Researcher: The target is a DUF4279 domain-containing protein from Paenibacillus oralis, or possibly one domain of it.

Target sequence: MRCNVEETSIMVAFSVMGLFNPNELTKSLLVTPTGYFRKGEKLNGTHFRKEDGWFLRTKLTASLDINNQLSELLSVLKSKKSELCKFKENNDVSYQFNTAIYIEQKQTPAIYLEADIINFANTIGAEFDFDLYVN

Starting minibinder: RPLIIIEPDDDNVRFNIPSPEDIDDVDFVPSENGSDSDDDSDKYRERIFIINVAGILFEVEIRIRRRKDGSLRIRIIIRVLN

Predicted complex (target, then binder):
């Protein structure tokens, strides 16, 4: 008899998607992304990236509180407000905070967006995207 | 009253997402006006509404999908309206 037990885990990312040069964004922000990709890059079989992308992602972590990871991203990004606004004015991009939550053992995390992340997102025109997977 | 609630709380946004078993009990409620929706094909429910957080308007989109294998996926998108 064997039981695989995982705890609820959370990963948070800041993503830039659109038609742009990811290396230019890296230089503008002086922030090394977790990764980037180019439009036309192969995903699998017959699927290809429809846009260029640049993302800064936290480690997938056992947690019931998204704010630790959101604060980690904000600590990197908060001083880059002007650069992000200017980049969006000059490039066809969208900004998004992505939160992926893998719910295990019916342990649903408390989700609460605080004023600082909300105000930052509003300033740079970012969306929030929450993706909850319940086994 | 909707099962999943996303609402302002002062300058913050609060998510009231019940445990998954509670979602099973109520996630297939018909639309309020008796109109059939496109979510009748695969146990899918969608809500779109606007919230005001300290003068900032956000569009909230909630999608709940029950897969045939019993897994549940909840997608919530919050967009700035400016």
């Amino acid at each position: 008899m064997r039981c695989n037990v995982e705890e609820t885990s959370i990963m948070v990312a800041f993503s830039v998607m659109g038609l742009f040069n990811p290396n230019e964004l890296t230089k503008s922000l002086l922030v090394t992304p977790t990764g980037y990709f180019r439009k036309g890059e192969k995903l699998n079989g017959t699927h290809f990236r429809k846009e260029d992308g640049w993302f800064l992602r936290t480690k997938l972590t056992a947690s019931l509180d998204i704010n630790n990871q959101l604060s980690e991203l904000l600590s990197v990004l908060k001083s880059k407000k002007s650069e992000l606004c200017k980049f969006k004015e000059n490039n066809d991009v969208s900004y998004q905070f992505n939160t992926a939550i893998y719910i295990e053992q019916k342990q649903t995390p408390a989700i609460y967006l605080e004023a600082d992340i909300i105000n930052f997102a509003n300033t740079i025109g970012a969306e929030f995207d929450f993706d909850l997977y319940v086994n | 009253r909707p099962l999943i609630i996303i609402e302002p709380d002062d300058d913050n946004v609060r998510f009231n997402i019940p445990s998954p078993e509670d979602i099973d009990d109520v996630d297939f409620v018909p639309s309020e006006n008796g109109s059939d929706s496109d979510d009748d094909s695969d146990k899918y429910r969608e809500r779109i509404f606007i919230i005001n957080v300290a003068g900032i308007l956000f569009e909230v989109e909630i999608r709940i999908r029950r897969r045939k294998d019993g897994s549940l996926r909840i997608r919530i998108i919050i967009r700035v309206l400016n």

Modeller: Every structure and every effect on binding discussed here is predicted by computation, not measured.

Researcher: What does the binder gain or lose with F15V/P20S/R73L/I76L?

Modeller: It is a much poorer predicted binder. The binder's F15 rests against target I111, L113 and F130; the smaller valine reaches only I111. L73 gives up arginine's salt bridge to target D131 and hydrogen bond to Y133, and S20 only grazes target V134, where proline packed. L76 keeps the old contacts. The losses probably add up.

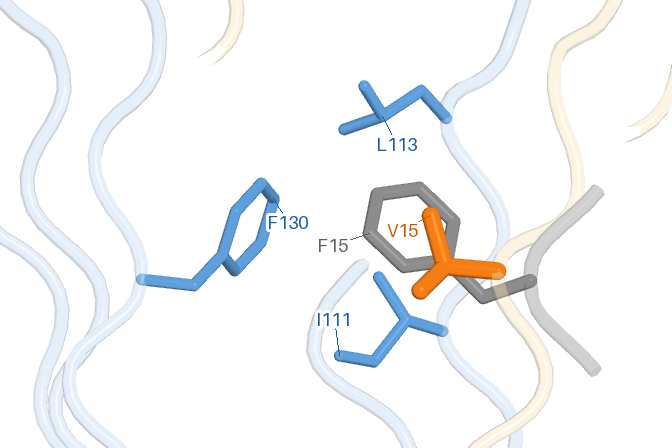
F15V beside target I111, L113 and F130, with the old side chain gray, the new one orange and target residues blue. These views use one predicted model apiece and draw its polar contacts as dashes; the text counts only contacts that most of the models share.

Researcher: Back on the starting design, what about N12G/I17F/I50T/R75K?

Modeller: That gives a poorer predicted binder. G12 loses asparagine's packing on target E114 and hydrogen bond to the A115 backbone, although binder D11 now bonds there. F17, in a loop, trades target T108 and L132 for I111. K75 keeps the salt bridge to target D129, and position 50 makes no steady contact either way.

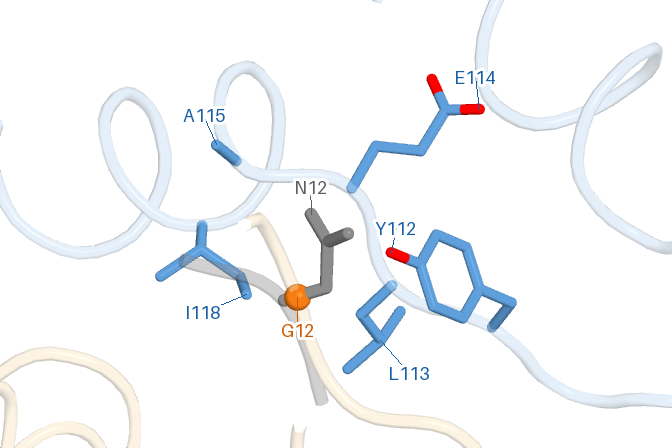
N12G near target Y112, L113, E114, A115 and I118.

Researcher: And I17F/R75K without the other two?

Modeller: The pair also makes a poorer predicted binder, which the contacts don't explain. F17 adds target I111 to T108 and L132, and K75 forms salt bridges with both target D129 and D131, though it packs less than arginine did.

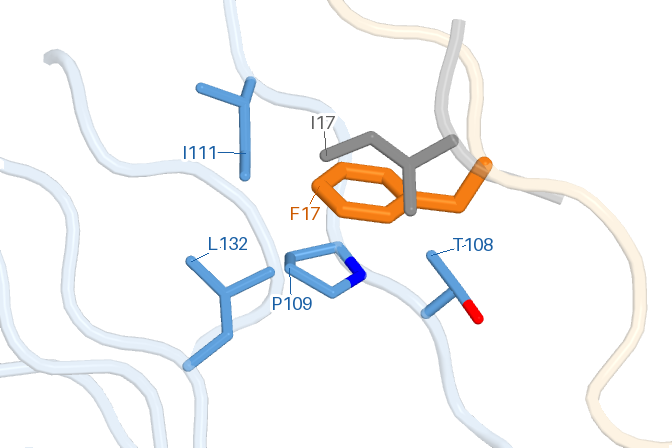
I17F among target T108, P109, I111 and L132.

Researcher: How does V53L/S71T/R73Y/N82Y fare?

Modeller: It is a much poorer predicted binder, with no reliable placement on the target. Binder V53, S71 and N82 were only marginal contacts. R73 paired with target D131, and tyrosine lacks the charge for that, so it is a plausible but unproven cause.

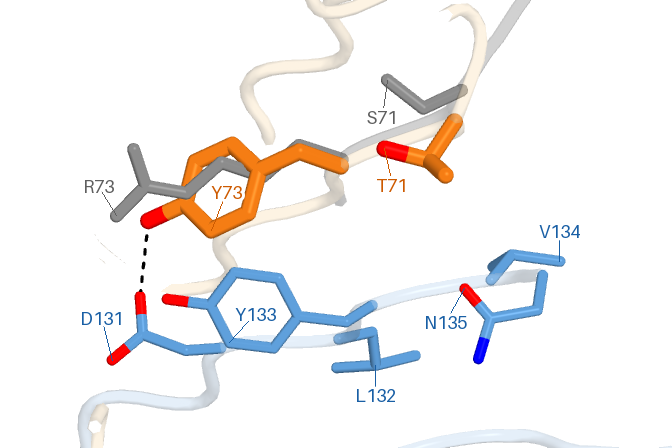
R73Y and S71T along target D131 to N135.

Researcher: What comes of R14Y/L72G?

Modeller: A poorer predicted binder. Y14 lies against target Y112 as arginine did. G72 keeps its backbone hydrogen bond to target V134 but has no side chain to pack there. Glycine also tends to loosen a strand, which may contribute.

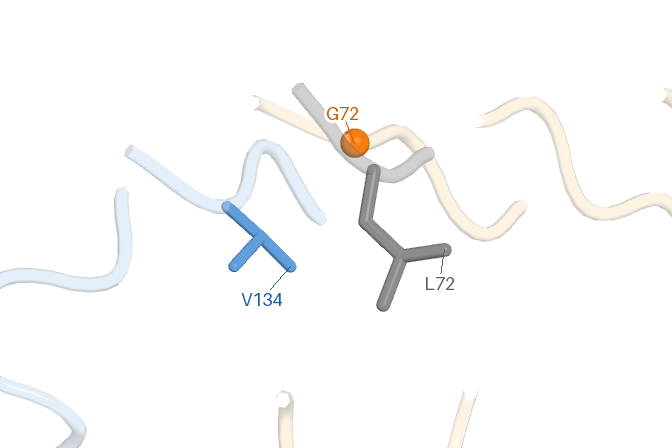
L72G opposite target V134.

Researcher: The next trial is I56T/F58Y.

Modeller: Predicted binding is about unchanged, so the starting design remains the current lead. Both binder positions face a target helix. Y58 preserves the ring's contact with target I118, while the smaller T56 only brushes target N122. That suggests close packing at 56 is dispensable here.

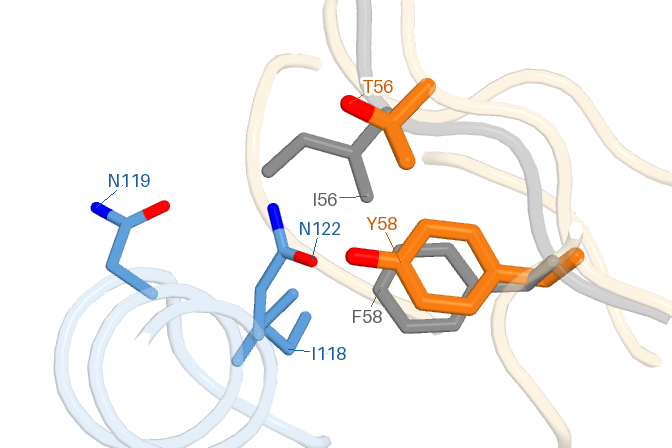
F58Y and I56T facing target I118, N119 and N122.

Researcher: What about I17F/R79K?

Modeller: This one is a much poorer predicted binder, and it sits differently on the target. K79 still touches target E127 but loses arginine's salt bridge. F17 finds no steady partner, and binder F15 loses its backbone bond and packing with target I111. Lysine keeps the charge, so arginine's longer reach may matter.

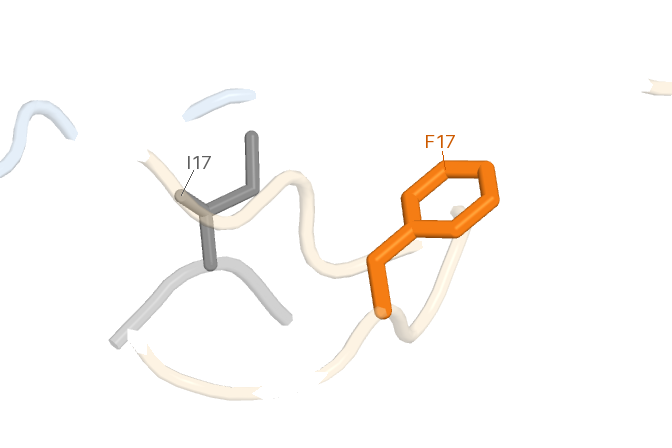
I17F with the old binder laid onto the new pose, where no target residue is close enough to draw.

Researcher: Where does V13I/F15I/F58D/I74V land?

Modeller: It is a far poorer predicted binder. I13 and V74 keep their predecessors' contacts, and I15 holds target I111 and F130 while losing L113. D58 abandons target I118. A charged carboxylate is an unsuitable partner for that hydrophobic side chain, making F58D a reasonable suspect.

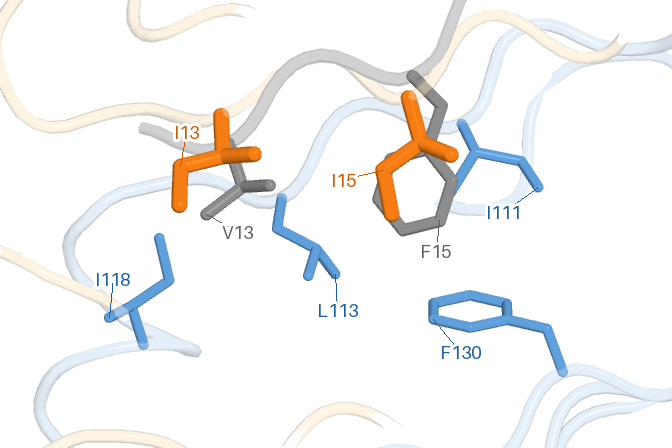
F15I and V13I with target I111, L113, I118 and F130.

Researcher: And F15Q/I17T/E21R/I76Q?

Modeller: The result is a much poorer predicted binder that cannot be placed confidently. Binder F15, I17 and I76 covered hydrophobic target residues, including I111, L132 and F130, and all become polar. E21R also reverses the charge that paired with target K106. Any of these could contribute.

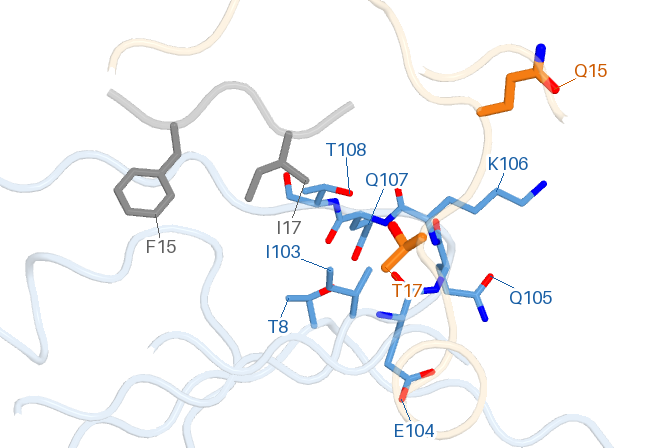
F15Q and I17T laid onto the earlier pose, near target T8 and I103 to T108.

Researcher: What happens with R14F/L72I?

Modeller: It is a poorer predicted binder, with a shifted pose. F14 loses arginine's contact with target Y112. I72 keeps the backbone bond to target V134 but no longer packs against it. Binder N12 also lets go of target E114 and A115, so the effect spreads beyond the mutated sites.

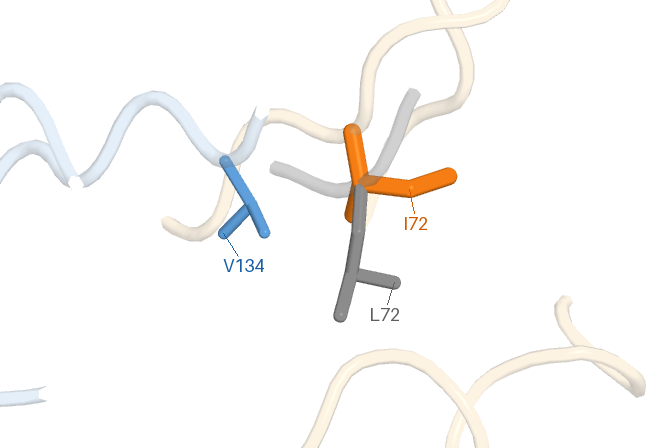
L72I beside target V134.

Researcher: How about D11K/S19N/I74K/V80K?

Modeller: That makes a much poorer predicted binder, despite new contacts. N19 hydrogen bonds to target T108, K80 does so to N122, and K74 packs on L132, while K11 stays peripheral. Binder F15 loses target F130, however. Putting lysine's charge against a leucine may cost more than the new bonds return.

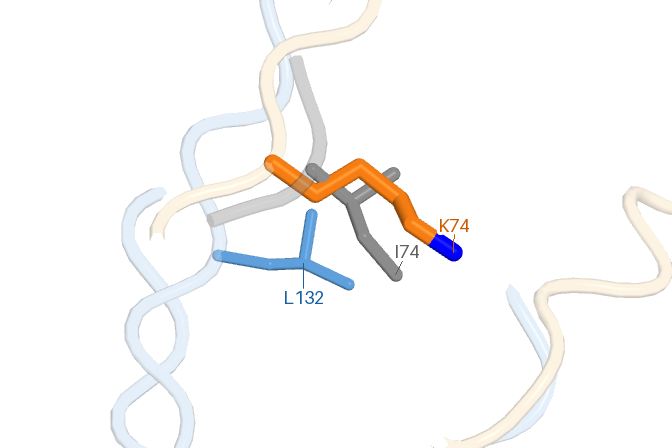
I74K against target L132.

Researcher: What does D9A/R14Y/F58K/I78F do?

Modeller: It yields a far poorer predicted binder. Position 9 has no steady partner before or after, Y14 retains target Y112, and F78 retains target F128. K58 exchanges packing on target I118 for a hydrogen bond to N122. As with aspartate, a charge at 58 may leave that hydrophobic spot poorly covered.

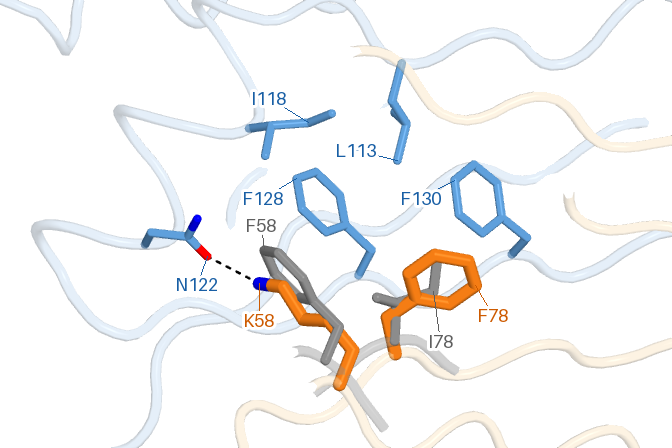
I78F and F58K near target L113, I118, N122, F128 and F130.

Researcher: And V13T/R79Y?

Modeller: That is a much poorer predicted binder, with no dependable pose. Threonine resembles valine in shape but brings a hydroxyl to where binder V13 packed on target I118. Y79 cannot form the salt bridge to target E127. The trial doesn't separate those possible costs.

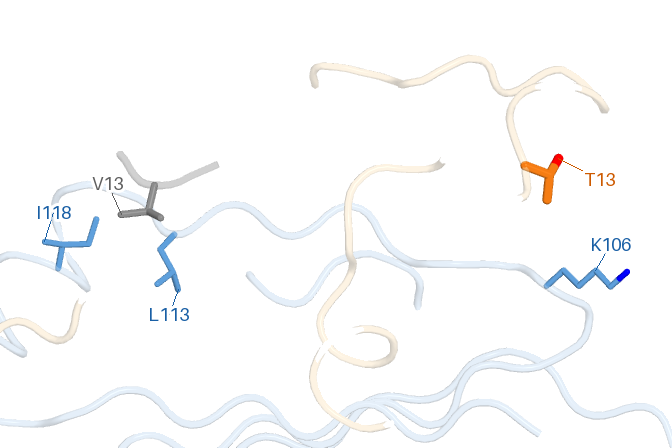
V13T laid onto the earlier pose, with target K106, L113 and I118.

Researcher: What is the outcome for N12G/F15I/L72K/R75K?

Modeller: It is a better predicted binder and becomes the current lead. K75 bridges to both target D129 and D131, where arginine bridged only D129. K72 keeps the backbone bond and packing with target V134, and I15 holds I111 and F130 but not L113. G12 gives up its hold on target E114 and A115, while binder D9 gains a hydrogen bond to Y112. Three of these mutations appeared in poorer designs, so the combination may matter; none can be credited alone.

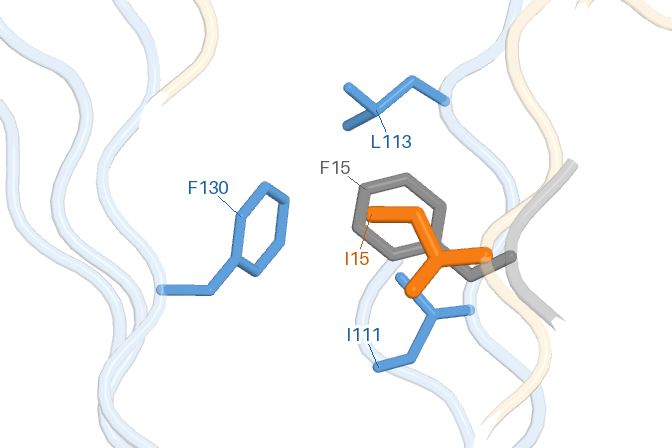
F15I with target I111, L113 and F130.

Researcher: Building on that lead, what about I17F/P20L?

Modeller: Those give a better predicted binder, and both carry forward into the current lead. F17 spreads across target T108, P109, I111 and L132, where isoleucine met only T108 and L132. L20, in the binder's helix, packs on target I103 and T108 instead of proline's K106 and V134. Binder E21 loses its salt bridge to target K106. Broader hydrophobic cover probably outweighs that, but I17F appeared in poorer designs earlier, so it may need L20 or the preceding mutations.

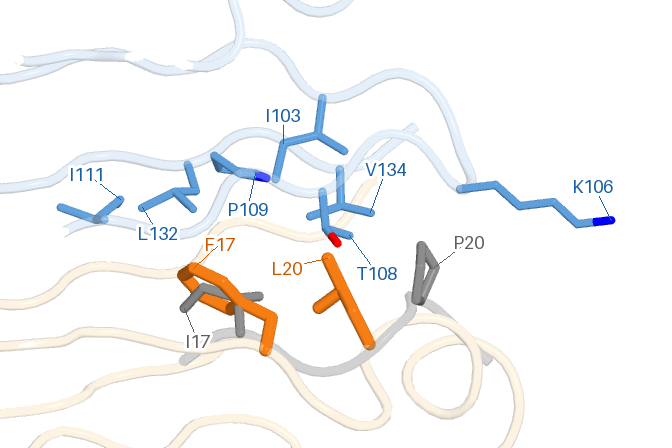
I17F and P20L among target I103, K106, T108, P109, I111, L132 and V134.

Researcher: From there, how does F17V/I56L/R73K/N82H compare?

Modeller: It is a much poorer predicted binder than the current lead. V17 touches only target T108, leaving the rest of the ring's patch. K73 preserves the salt bridge to target D131, while L56 and H82 only skim target N122. The shrunken side chain at 17 is the likeliest explanation.

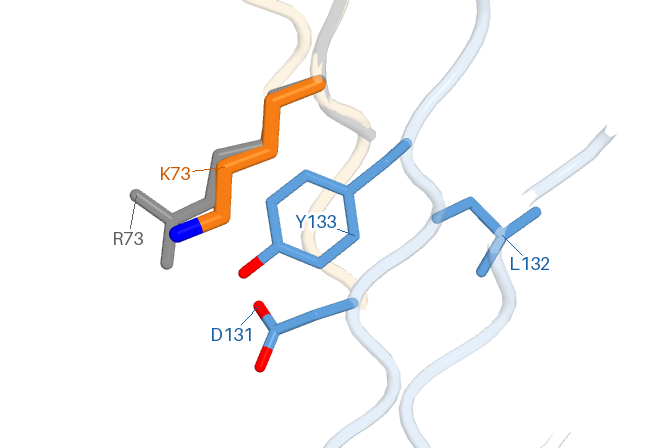
R73K beside target D131, L132 and Y133.

Researcher: What about I15Y/D38R/R73Y/I77A?

Modeller: The design is a far poorer predicted binder, and its pose moves. Y15 loses the backbone bond to target I111 and the packing on I111 and F130, perhaps because a large ring with a hydroxyl fits badly there. Y73 replaces the salt bridge to target D131 with a hydrogen bond. Binder positions 38 and 77 were only slight contacts.

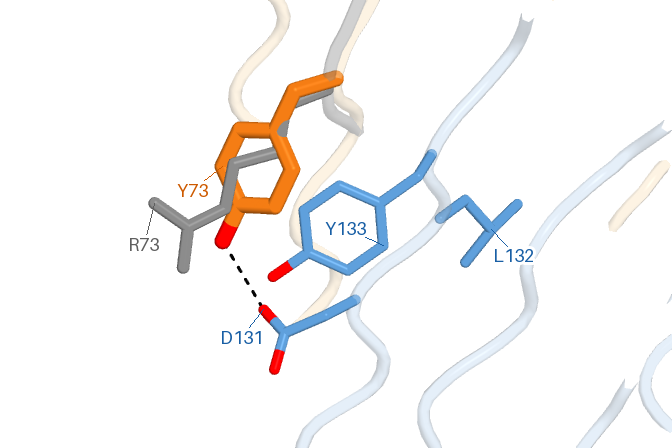
R73Y with target D131, L132 and Y133.

Researcher: And I15S/F17Y/I56K/I74T?

Modeller: That is a much poorer predicted binder, without a trustworthy pose. Every mutation adds polarity. Binder I15 and F17 covered the hydrophobic patch around target I111, I56 packed on target N122, and I74 paired with the backbone of target L132. Weaker hydrophobic packing is a plausible cause.

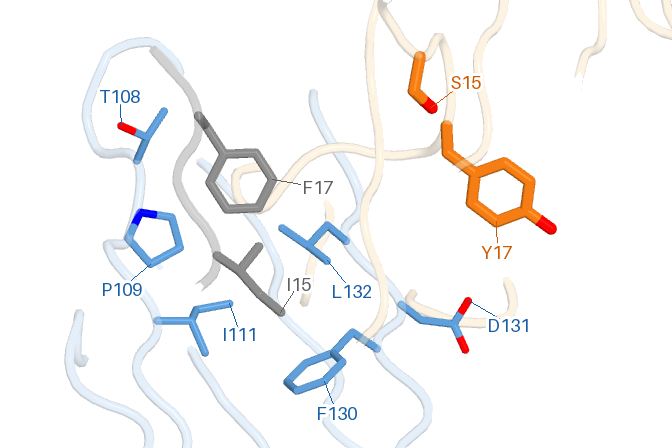
F17Y and I15S laid onto the earlier pose, near target T108, P109, I111, F130, D131 and L132.

Researcher: Which design is best overall?

Modeller: The one carrying N12G/F15I/I17F/P20L/L72K/R75K. It is a much better predicted binder than the start, with a confidently modelled interface.

Final sequence: RPLIIIEPDDDGVRINFPSLEDIDDVDFVPSENGSDSDDDSDKYRERIFIINVAGILFEVEIRIRRRKDGSKRIKIIIRVLN

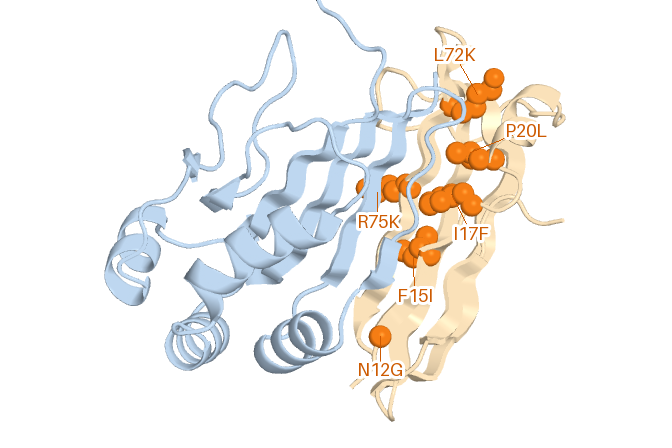
The final complex, with the target pale blue, the binder pale orange and side chains that differ from the start as orange spheres.

Researcher: So what does this target want from a binder?

Modeller: The predictions favor strand pairing on two edges. Binder positions 13 and 15 make backbone hydrogen bonds with target L113 and I111, while 72, 74, 76 and 78 pair with target V134, L132, F130 and F128.

Between those edges, they favor hydrophobic side chains: valine at 13, isoleucine or phenylalanine at 15, isoleucine at 74, 76 and 78, and an aromatic ring at 58 against target I118. Phenylalanine at 17 with leucine at 20 extends this cover toward target P109 and I103, though that ring appears to depend on its surroundings.

Positive charges suit the target's acidic strand: binder R79 for E127, K75 for D129 and D131, and R73 for D131, with packing on Y133.

The predictions argue against polar or charged replacements at binder positions 13, 15, 74 and 76, charge at 58, small side chains at 15 or 17, glycine at 72, and replacing R73 or R79. All these mutations came in combinations, so each individual preference is an inference.